Designing a nanobody against a Chryseobacterium helix-turn-helix regulator

Our target was a helix-turn-helix transcriptional regulator from Chryseobacterium: KMIQEKLRTLRKQKKMSQETMAKILSTDTSSYSRKENGKSKIHDDEWEKLAKALEVSVDDIKESEFSGNCSQ

The starting nanobody, numbered sequentially along its chain, was: QVQLVESGGGLVQAGGSLRLSCAASGFTFSSYNSRWYRQAPGKEREWVAAIFADIDITYYADSVKGRFTISRDNAKNTVYLQMNSLKPEDTAVYYCNVALMRSGGTYEAYWGQGTQVTVSA

Computed backbone of the complex, before any changes:
């Protein structure tokens, strides 16, 4: 379970709200918030949608399994 | 040759309306996120509105919410900015921008030359 630090940082840099990101994934804001905080999974198709919206590659926003943000 | 050409700018009185157009040649808008920016003299360029590639989700800067509407006509390969209830502080050069991150990591972005909007008190 992994806090999505790269995703959060880039979203804020591009001045995009969690509400806008939730719309991109066709979900509500609280469900998106749980995904960004590592309390719910982001699926591969969702990663692609987020990356396209943020104009980056998935690797730019998805934490590697060796990232310092992964607590377990 | 890839080009973005803005048009529709001009002089308008406060409270008036203008519609800006951004026509693309050499590529197709549907794969690109499309945006409008503006720059007033002596100020940094600021983002105004966006419409995402392949979906009709839009978002706006707080200063223009409820007054400006971004839209896209794929048949005409054109993005529009409908500007209503214009204020003198909307005076700026308006720029169209598109961007896409391609698979393989190549970032593509294109800018138009800009169109002047002047709003008189």
């Amino acid at each position: 379970k992994m806090i999505q630090e790269k995703l959060r940082t880039l979203r804020k840099q591009k001045k995009m709200s969690q509400e806008t990101m939730a719309k991109i994934l066709s979900t509500d804001t609280s469900s998106y918030s749980r995904k960004e905080n590592g309390k719910s999974k982001i699926h591969d198709d969702e990663w692609e949608k987020l990356a396209k919206a943020l104009e980056v590659s998935v690797d730019d926003i998805k934490e590697s399994e060796f990232s310092g943000n992964c607590s377990q | 040759q890839v080009q973005l050409v803005e048009s529709g700018g001009g002089l308008v009185q406060a409270g008036g309306s203008l519609r800006l157009s951004c026509a693309a040649s050499g590529f197709t808008f549907s794969s690109y996120n499309s945006r409008w920016y503006r720059q007033a003299p002596g100020k940094e360029r600021e983002w105004v509105a966006a419409i995402f590639a392949d979906i009709d989700i839009t978002y706006y800067a707080d200063s223009v919410k409820g007054r400006f509407t971004i839209s896209r006509d794929n048949a005409k390969n054109t993005v529009y900015l409908q500007m209503n209830s214009l204020k003198p502080e909307d005076t700026a050069v308006y720029y169209c921008n598109v961007a896409l991150m391609r698979s393989g990591g190549t970032y593509e972005a294109y800018w138009g030359q800009g169109t002047q909007v002047t709003v008189s008190a």

Every structure and binding outcome here was predicted by a model, not measured.

In the first round, under S31→D + Y107→M, predicted binding was worse than for the starting design, our initial reference. S31 in the binder's CDR1 had only grazed target K52, while Y107 in CDR3 had packed against target E55 and hydrogen-bonded to it. Methionine cannot donate that bond, which may have mattered, but the variant could not be placed reliably on the target.

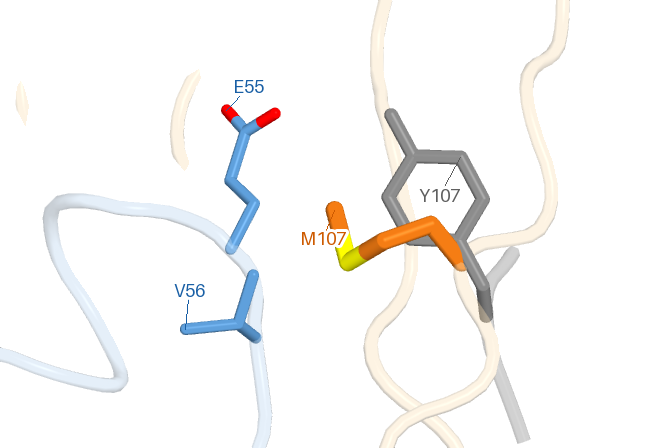
Y107→M is overlaid on the earlier pose near target E55 and V56, with the old side chain gray, the new one orange and target residues blue. These views use one predicted model apiece and draw its polar contacts as dashes; the discussion ignores those that don't recur across predictions.

In the presence of S31→F + Y107→K, modelled binding appeared diminished. Lysine could in principle pair with target E55, yet no dependable pose emerged. Perhaps its flexible chain was a poor replacement for the tyrosine ring, or phenylalanine was too bulky beside target K52.

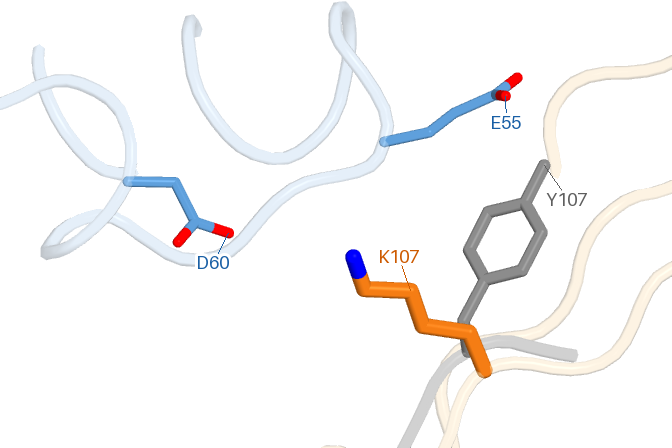
Y107→K is overlaid on the earlier pose near target E55 and D60.

Against the reference, N33→E + F52→L was predicted to make a poorer binder. N33 in CDR1 had hydrogen-bonded to target E55 and to the backbone of target K52 and A53. F52 in CDR2 had rested on target M16, T20, I24 and A53. The new contacts were uncertain, but a glutamate would lose asparagine's donor group and might be repelled by E55.

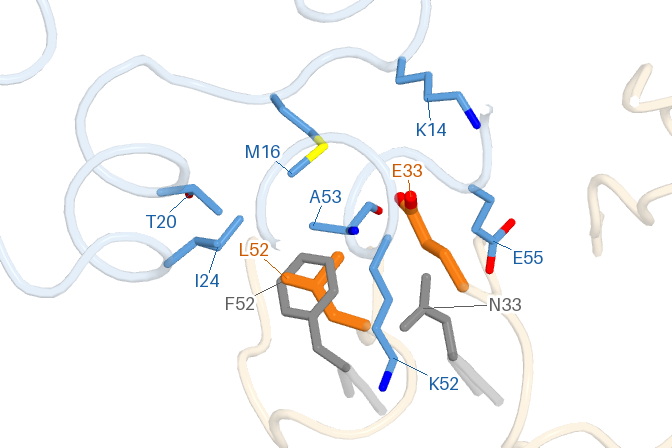
N33→E + F52→L is shown with target M16, T20, I24, K52, A53 and E55.

After S31→N + F52→A, the computed affinity was lower. Alanine kept only a methyl group where the ring had covered the largely nonpolar patch around target M16 and I24. That could have left a gap, though the model found no convincing arrangement and the substitution at binder position 31 may have contributed.

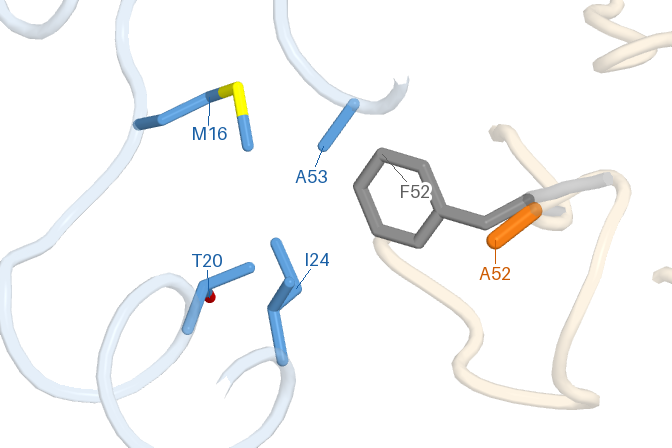
F52→A is overlaid on the earlier pose with target M16, T20, I24 and A53.

For N33→S + M101→R, the verdict was diminished predicted affinity. M101 in CDR3 had lain against target E55 and V56, and where the new side chains sat was unresolved. Serine may have been too short to reproduce the hydrogen bonds of N33, and placing a positive charge near E55 did not rescue the pair.

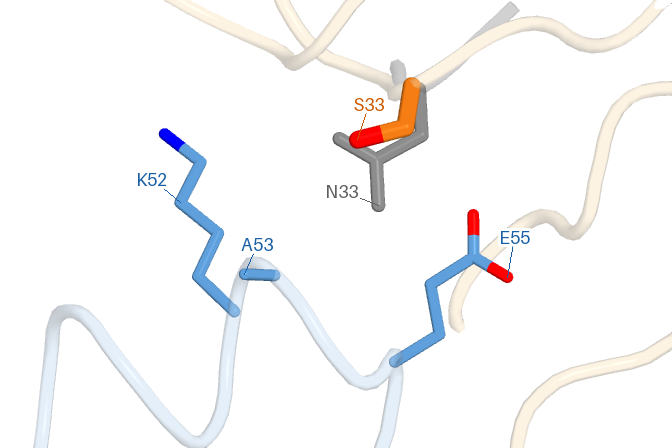
N33→S is shown with target K52, A53 and E55.

Our model suggested that F52→M + A53→G enhanced recognition of the target. Of the patch that the ring had covered, M52 touched only target A53. Binder G53 gave up alanine's faint contact with target K52, and binder N33 stopped packing against target E55. These losses did not explain the gain, although a more flexible CDR2 may have settled more comfortably. Both substitutions were carried forward in the new reference.

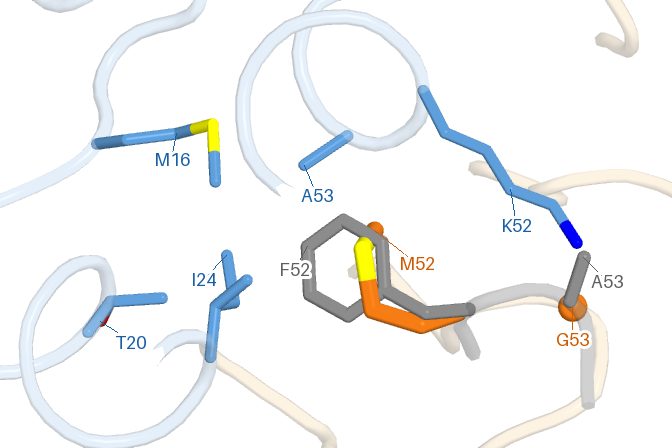
F52→M + A53→G is shown with target M16, T20, I24, K52 and A53.

Under N33→Y + A99→H, predicted binding was far worse. In the reference, N33 bonded to the backbone of target K52 and A53, and the small A99 of CDR3 sat against target E55. Two rings probably crowded this close approach, but there was no trustworthy pose to confirm it.

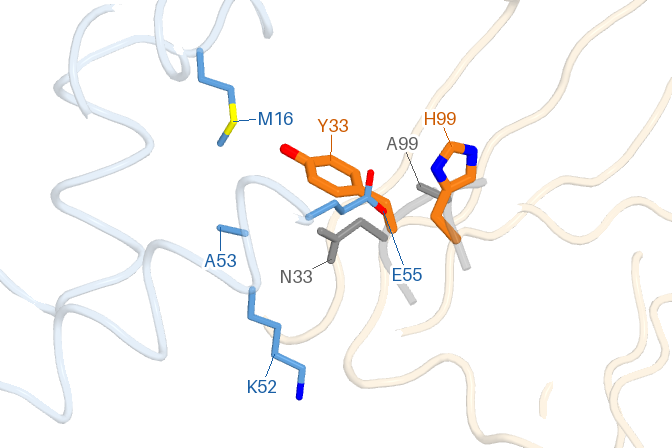
N33→Y + A99→H is shown with target M16, K52, A53 and E55.

With R35→Y + I57→F present, modelled binding appeared diminished. Binder R35 had formed a salt bridge with target E55, despite lying near the positive target K14. Tyrosine packed against E55 and hydrogen-bonded to it, but offered no charge. In CDR2, position 57 shifted from target K23 and I24 to T20 and K23, while binder N33 lost its bond to the target K52 backbone. The missing salt bridge was one plausible cost among several.

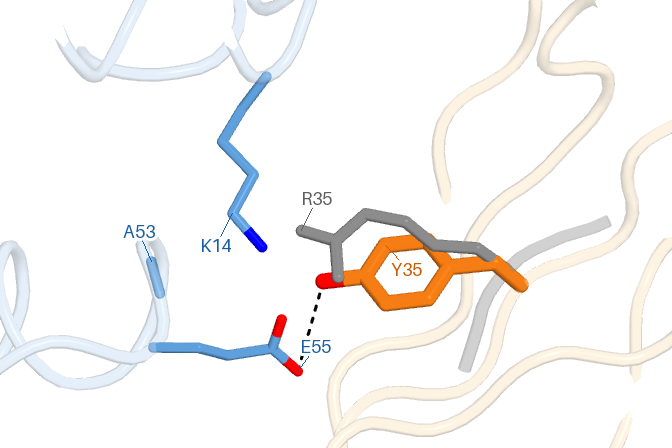
R35→Y is shown with target K14, A53 and E55.

Compared with the reference, R35→D + Y107→Q was predicted to give a far poorer binder. Aspartate put a negative charge where arginine had paired with target E55, and glutamine removed the ring that had lain on target E55 and V56. The complex could not be modelled with confidence, but repulsion and lost packing were likely causes.

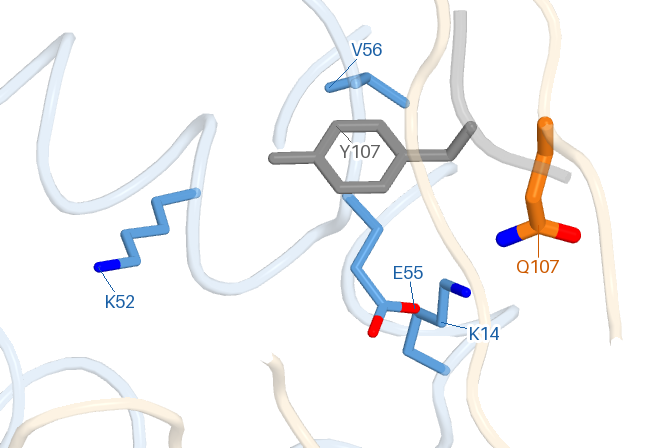
Y107→Q is overlaid on the earlier pose with target K14, K52, E55 and V56.

After I57→V + L100→I, the computed affinity was higher, and this pair entered the reference. Valine, one carbon smaller than isoleucine, kept the contacts with target K23 and I24. Position 100 in CDR3 had no lasting contact before or after, while binder N33 regained its packing against target E55. A subtle adjustment of fit seemed possible, but neither substitution could be credited alone.

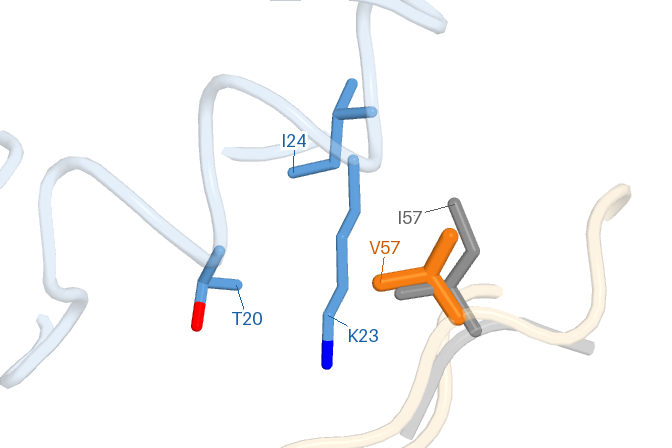
I57→V is shown with target T20, K23 and I24.

For T28→S + I100→L, predicted affinity was roughly retained, and the reference stayed as it was. Neither position 28 in CDR1 nor position 100 engaged the target steadily in either form. The packing of binder N33 against target E55 disappeared again, which suggested that this particular contact was not decisive.

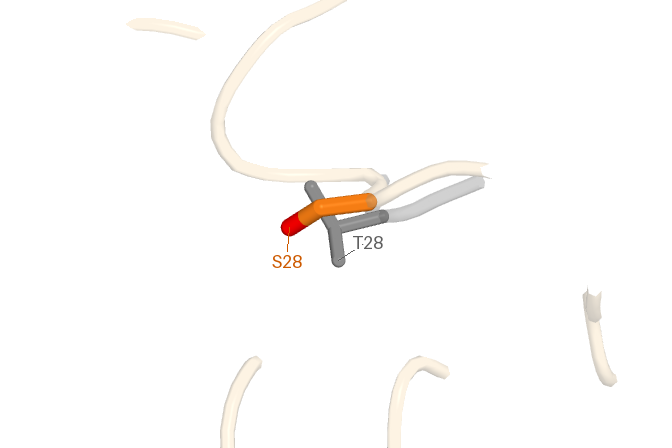
T28→S is shown with no target residue near enough to draw.

Our model suggested that G53→A + V57→I had little effect on recognition, so neither was kept. Both restored starting residues: alanine again brushed target K52, and isoleucine met target K23 and I24 just as valine had. These two positions seemed to tolerate an extra carbon, at least when changed together.

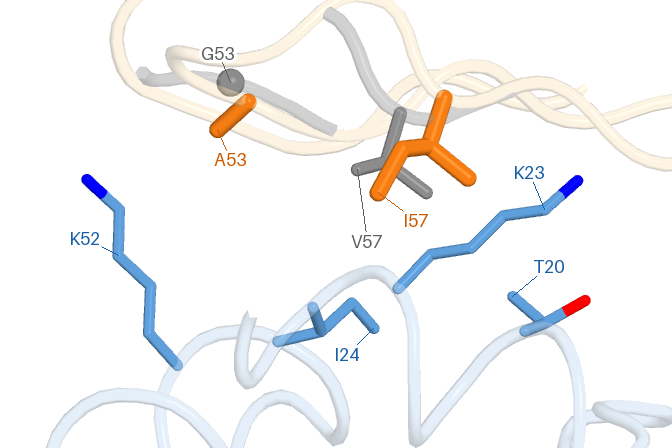
G53→A + V57→I is shown with target T20, K23, I24 and K52.

Under N33→Y + R35→W, binding was predicted to be far worse. The original side chains had held target E55 through a hydrogen bond and a salt bridge, with N33 also reaching the target backbone. No reliable pose was found. Large aromatic groups presumably fitted poorly in this polar site, and tryptophan could not supply arginine's charge.

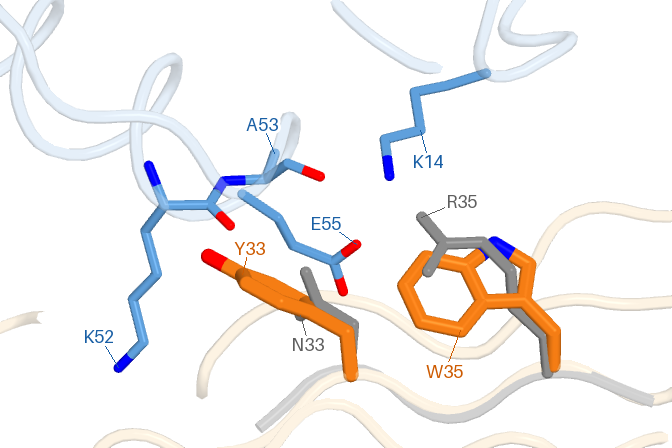
N33→Y + R35→W is overlaid on the earlier pose with target K14, K52, A53 and E55.

In the presence of A99→Y + Y107→H, modelled binding appeared greatly diminished. Both CDR3 positions still touched target E55, and histidine even bonded to its backbone, though the contact with target V56 was gone. Those changes hardly explained so large a drop. Fitting tyrosine into the space of an alanine may have strained the loop.

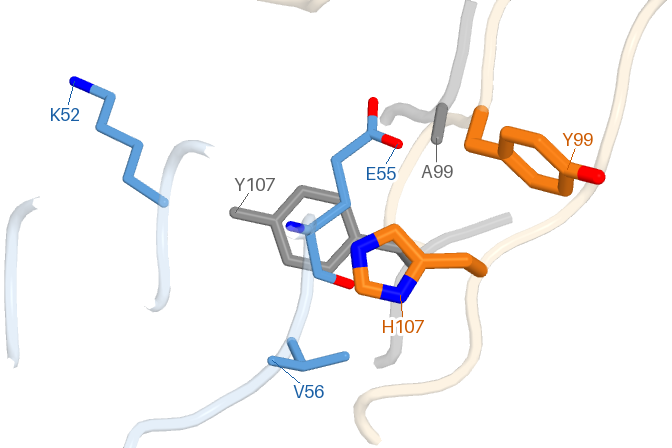
A99→Y + Y107→H is shown with target K52, E55 and V56.

Against the reference, Y59→F + Y107→F was predicted to leave a poorer binder. Each ring lost only its hydroxyl. F107 stayed on target E55 and V56, but position 59 in CDR2 left target M16 and T20 and merely skimmed K15.

Elsewhere, binder S31 and Y32 gained contacts with target K52, binder M52 reached target M16, and binder R35 was no longer close to target K14. However, binder N33 lost its bond to the K52 backbone, and framework W47 came off target K15. One or both hydroxyls may therefore have helped to set the binder's orientation.

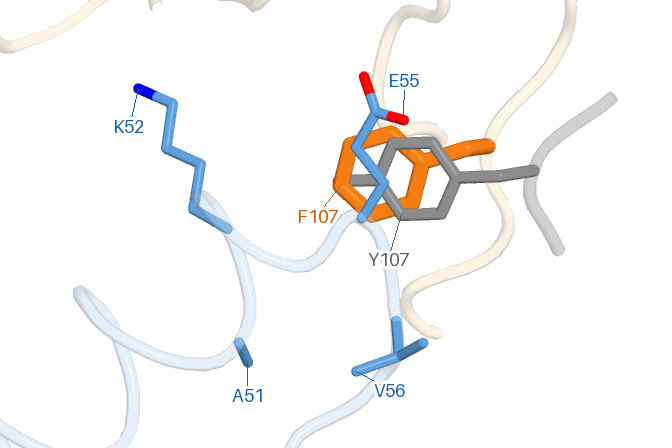
Y107→F is shown with target A51, K52, E55 and V56.

After R35→K + V57→M, the expected affinity was far lower. Lysine preserved the salt bridge to target E55 and avoided the close approach to target K14, while methionine kept target K23 but lost I24. A salt bridge alone was evidently not enough. Arginine's broad, flat charged group may have mattered, as may a compact branched side chain against the target helix.

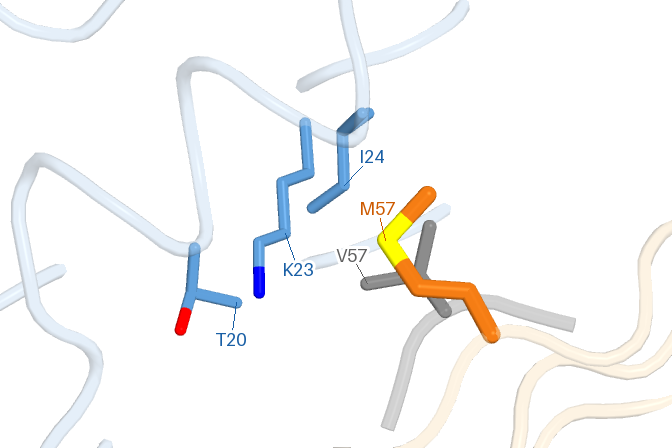
V57→M is shown with target T20, K23 and I24.

For D54→N + Y59→F, the verdict was sharply diminished predicted affinity. D54 in CDR2 had packed against target K52 and formed a salt bridge with it, whereas neutral asparagine scarcely reached it. F59 moved off target M16 to lie on T20, K23 and I24, and the backbone of binder T58 bonded to K23. Binder R35 drew away from target K14, but binder N33 lost its bond to the target A53 backbone and its packing on E55. Losing the charge pair may have let the binder slide, though the missing hydroxyl could also have contributed.

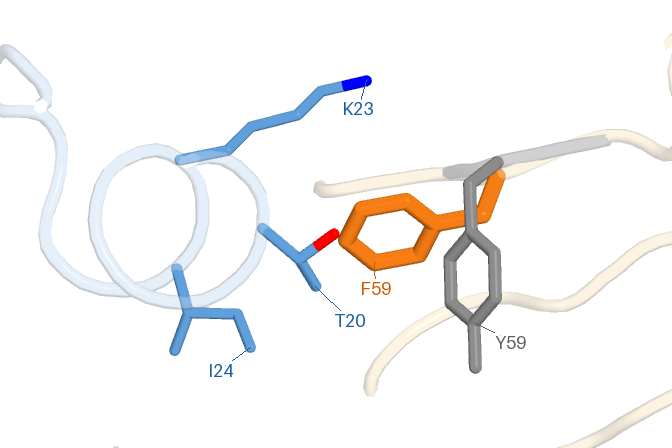
Y59→F is shown with target T20, K23 and I24, the old binder overlaid on the new pose.

Our model suggested that F29→I + M52→L enhanced recognition, and both joined the reference. Position 29 in CDR1 made no stable target contact either way, so any effect there was probably indirect. M52 had by now been touching target I24 and A53, and leucine kept only I24. The backbone of binder S31 gained a hydrogen bond to target K52, as binder N33 lost its bond to that residue's backbone. Binder A99 also left target E55, and binder Y107 left target V56. The contacts offered no clear explanation, though the loops may have seated better. Leucine had appeared at position 52 in the third round too, hinting that the trouble then lay with N33→E.

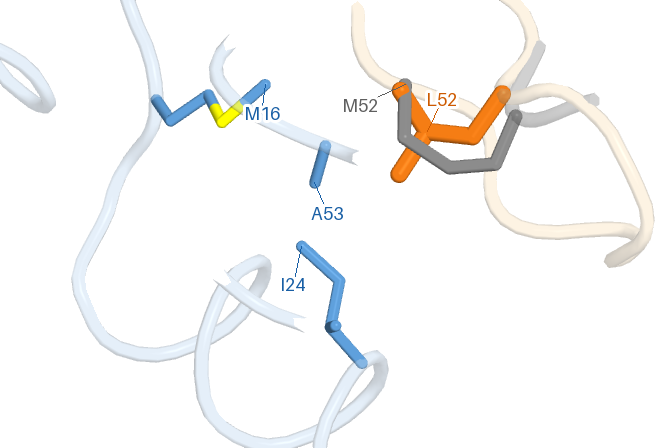
M52→L is shown with target M16, I24 and A53.

Under N33→L + L52→Y, predicted binding was far worse. Leucine is close to asparagine in size, but could not make its hydrogen bonds to target E55 and the target A53 backbone. Tyrosine added bulk and a polar tip near target I24. With no credible pose and two substitutions at once, the blame could not be divided.

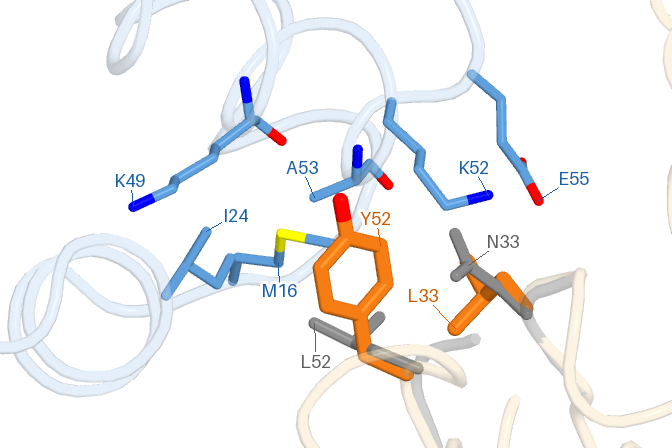
N33→L + L52→Y is overlaid on the earlier pose with target M16, I24, K52, A53 and E55.

The best design overall carried F29→I + F52→L + A53→G + I57→V + L100→I. It had a confidently modelled interface and was predicted to bind far better than the start.

Its sequence was: QVQLVESGGGLVQAGGSLRLSCAASGFTISSYNSRWYRQAPGKEREWVAAILGDIDVTYYADSVKGRFTISRDNAKNTVYLQMNSLKPEDTAVYYCNVAIMRSGGTYEAYWGQGTQVTVSA

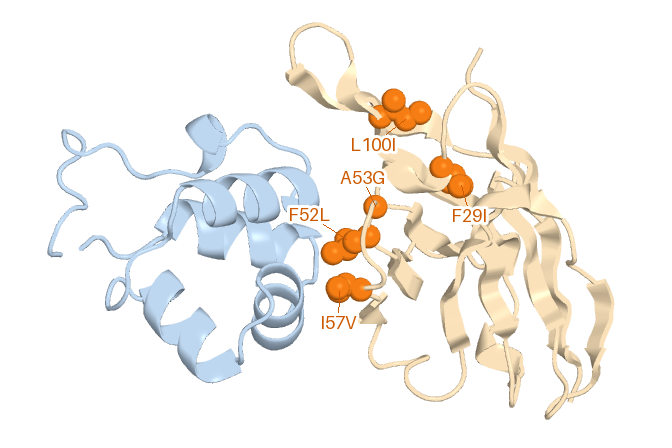
The final complex is shown with the target pale blue, the binder pale orange and the side chains that differ from the start as orange spheres.

So what did this target want from a binder? The predictions favored a precise polar core, with asparagine at binder position 33 bonding to target E55 and the nearby backbone, arginine at 35 pairing with E55, and aspartate at 54 pairing with target K52. They also favored keeping tyrosine at 107 against E55, and tyrosine at 59, which finally lay on target K15, M16 and T20 and bonded to the K14 backbone. Framework W47 added packing against K15.

Along the target helix bearing K23 and I24, the predictions favored moderately sized aliphatic side chains: leucine or methionine at binder position 52, valine or isoleucine at 57, and the untested isoleucine already at 55. They disfavored designs that put acids beside E55, removed either salt bridge, cut position 52 down to alanine, or brought rings into positions 33, 35 or 99. Because substitutions always came in pairs, each preference remained an inference, but every predicted gain came from leaving the polar core residues in place and adjusting the nonpolar ones around them.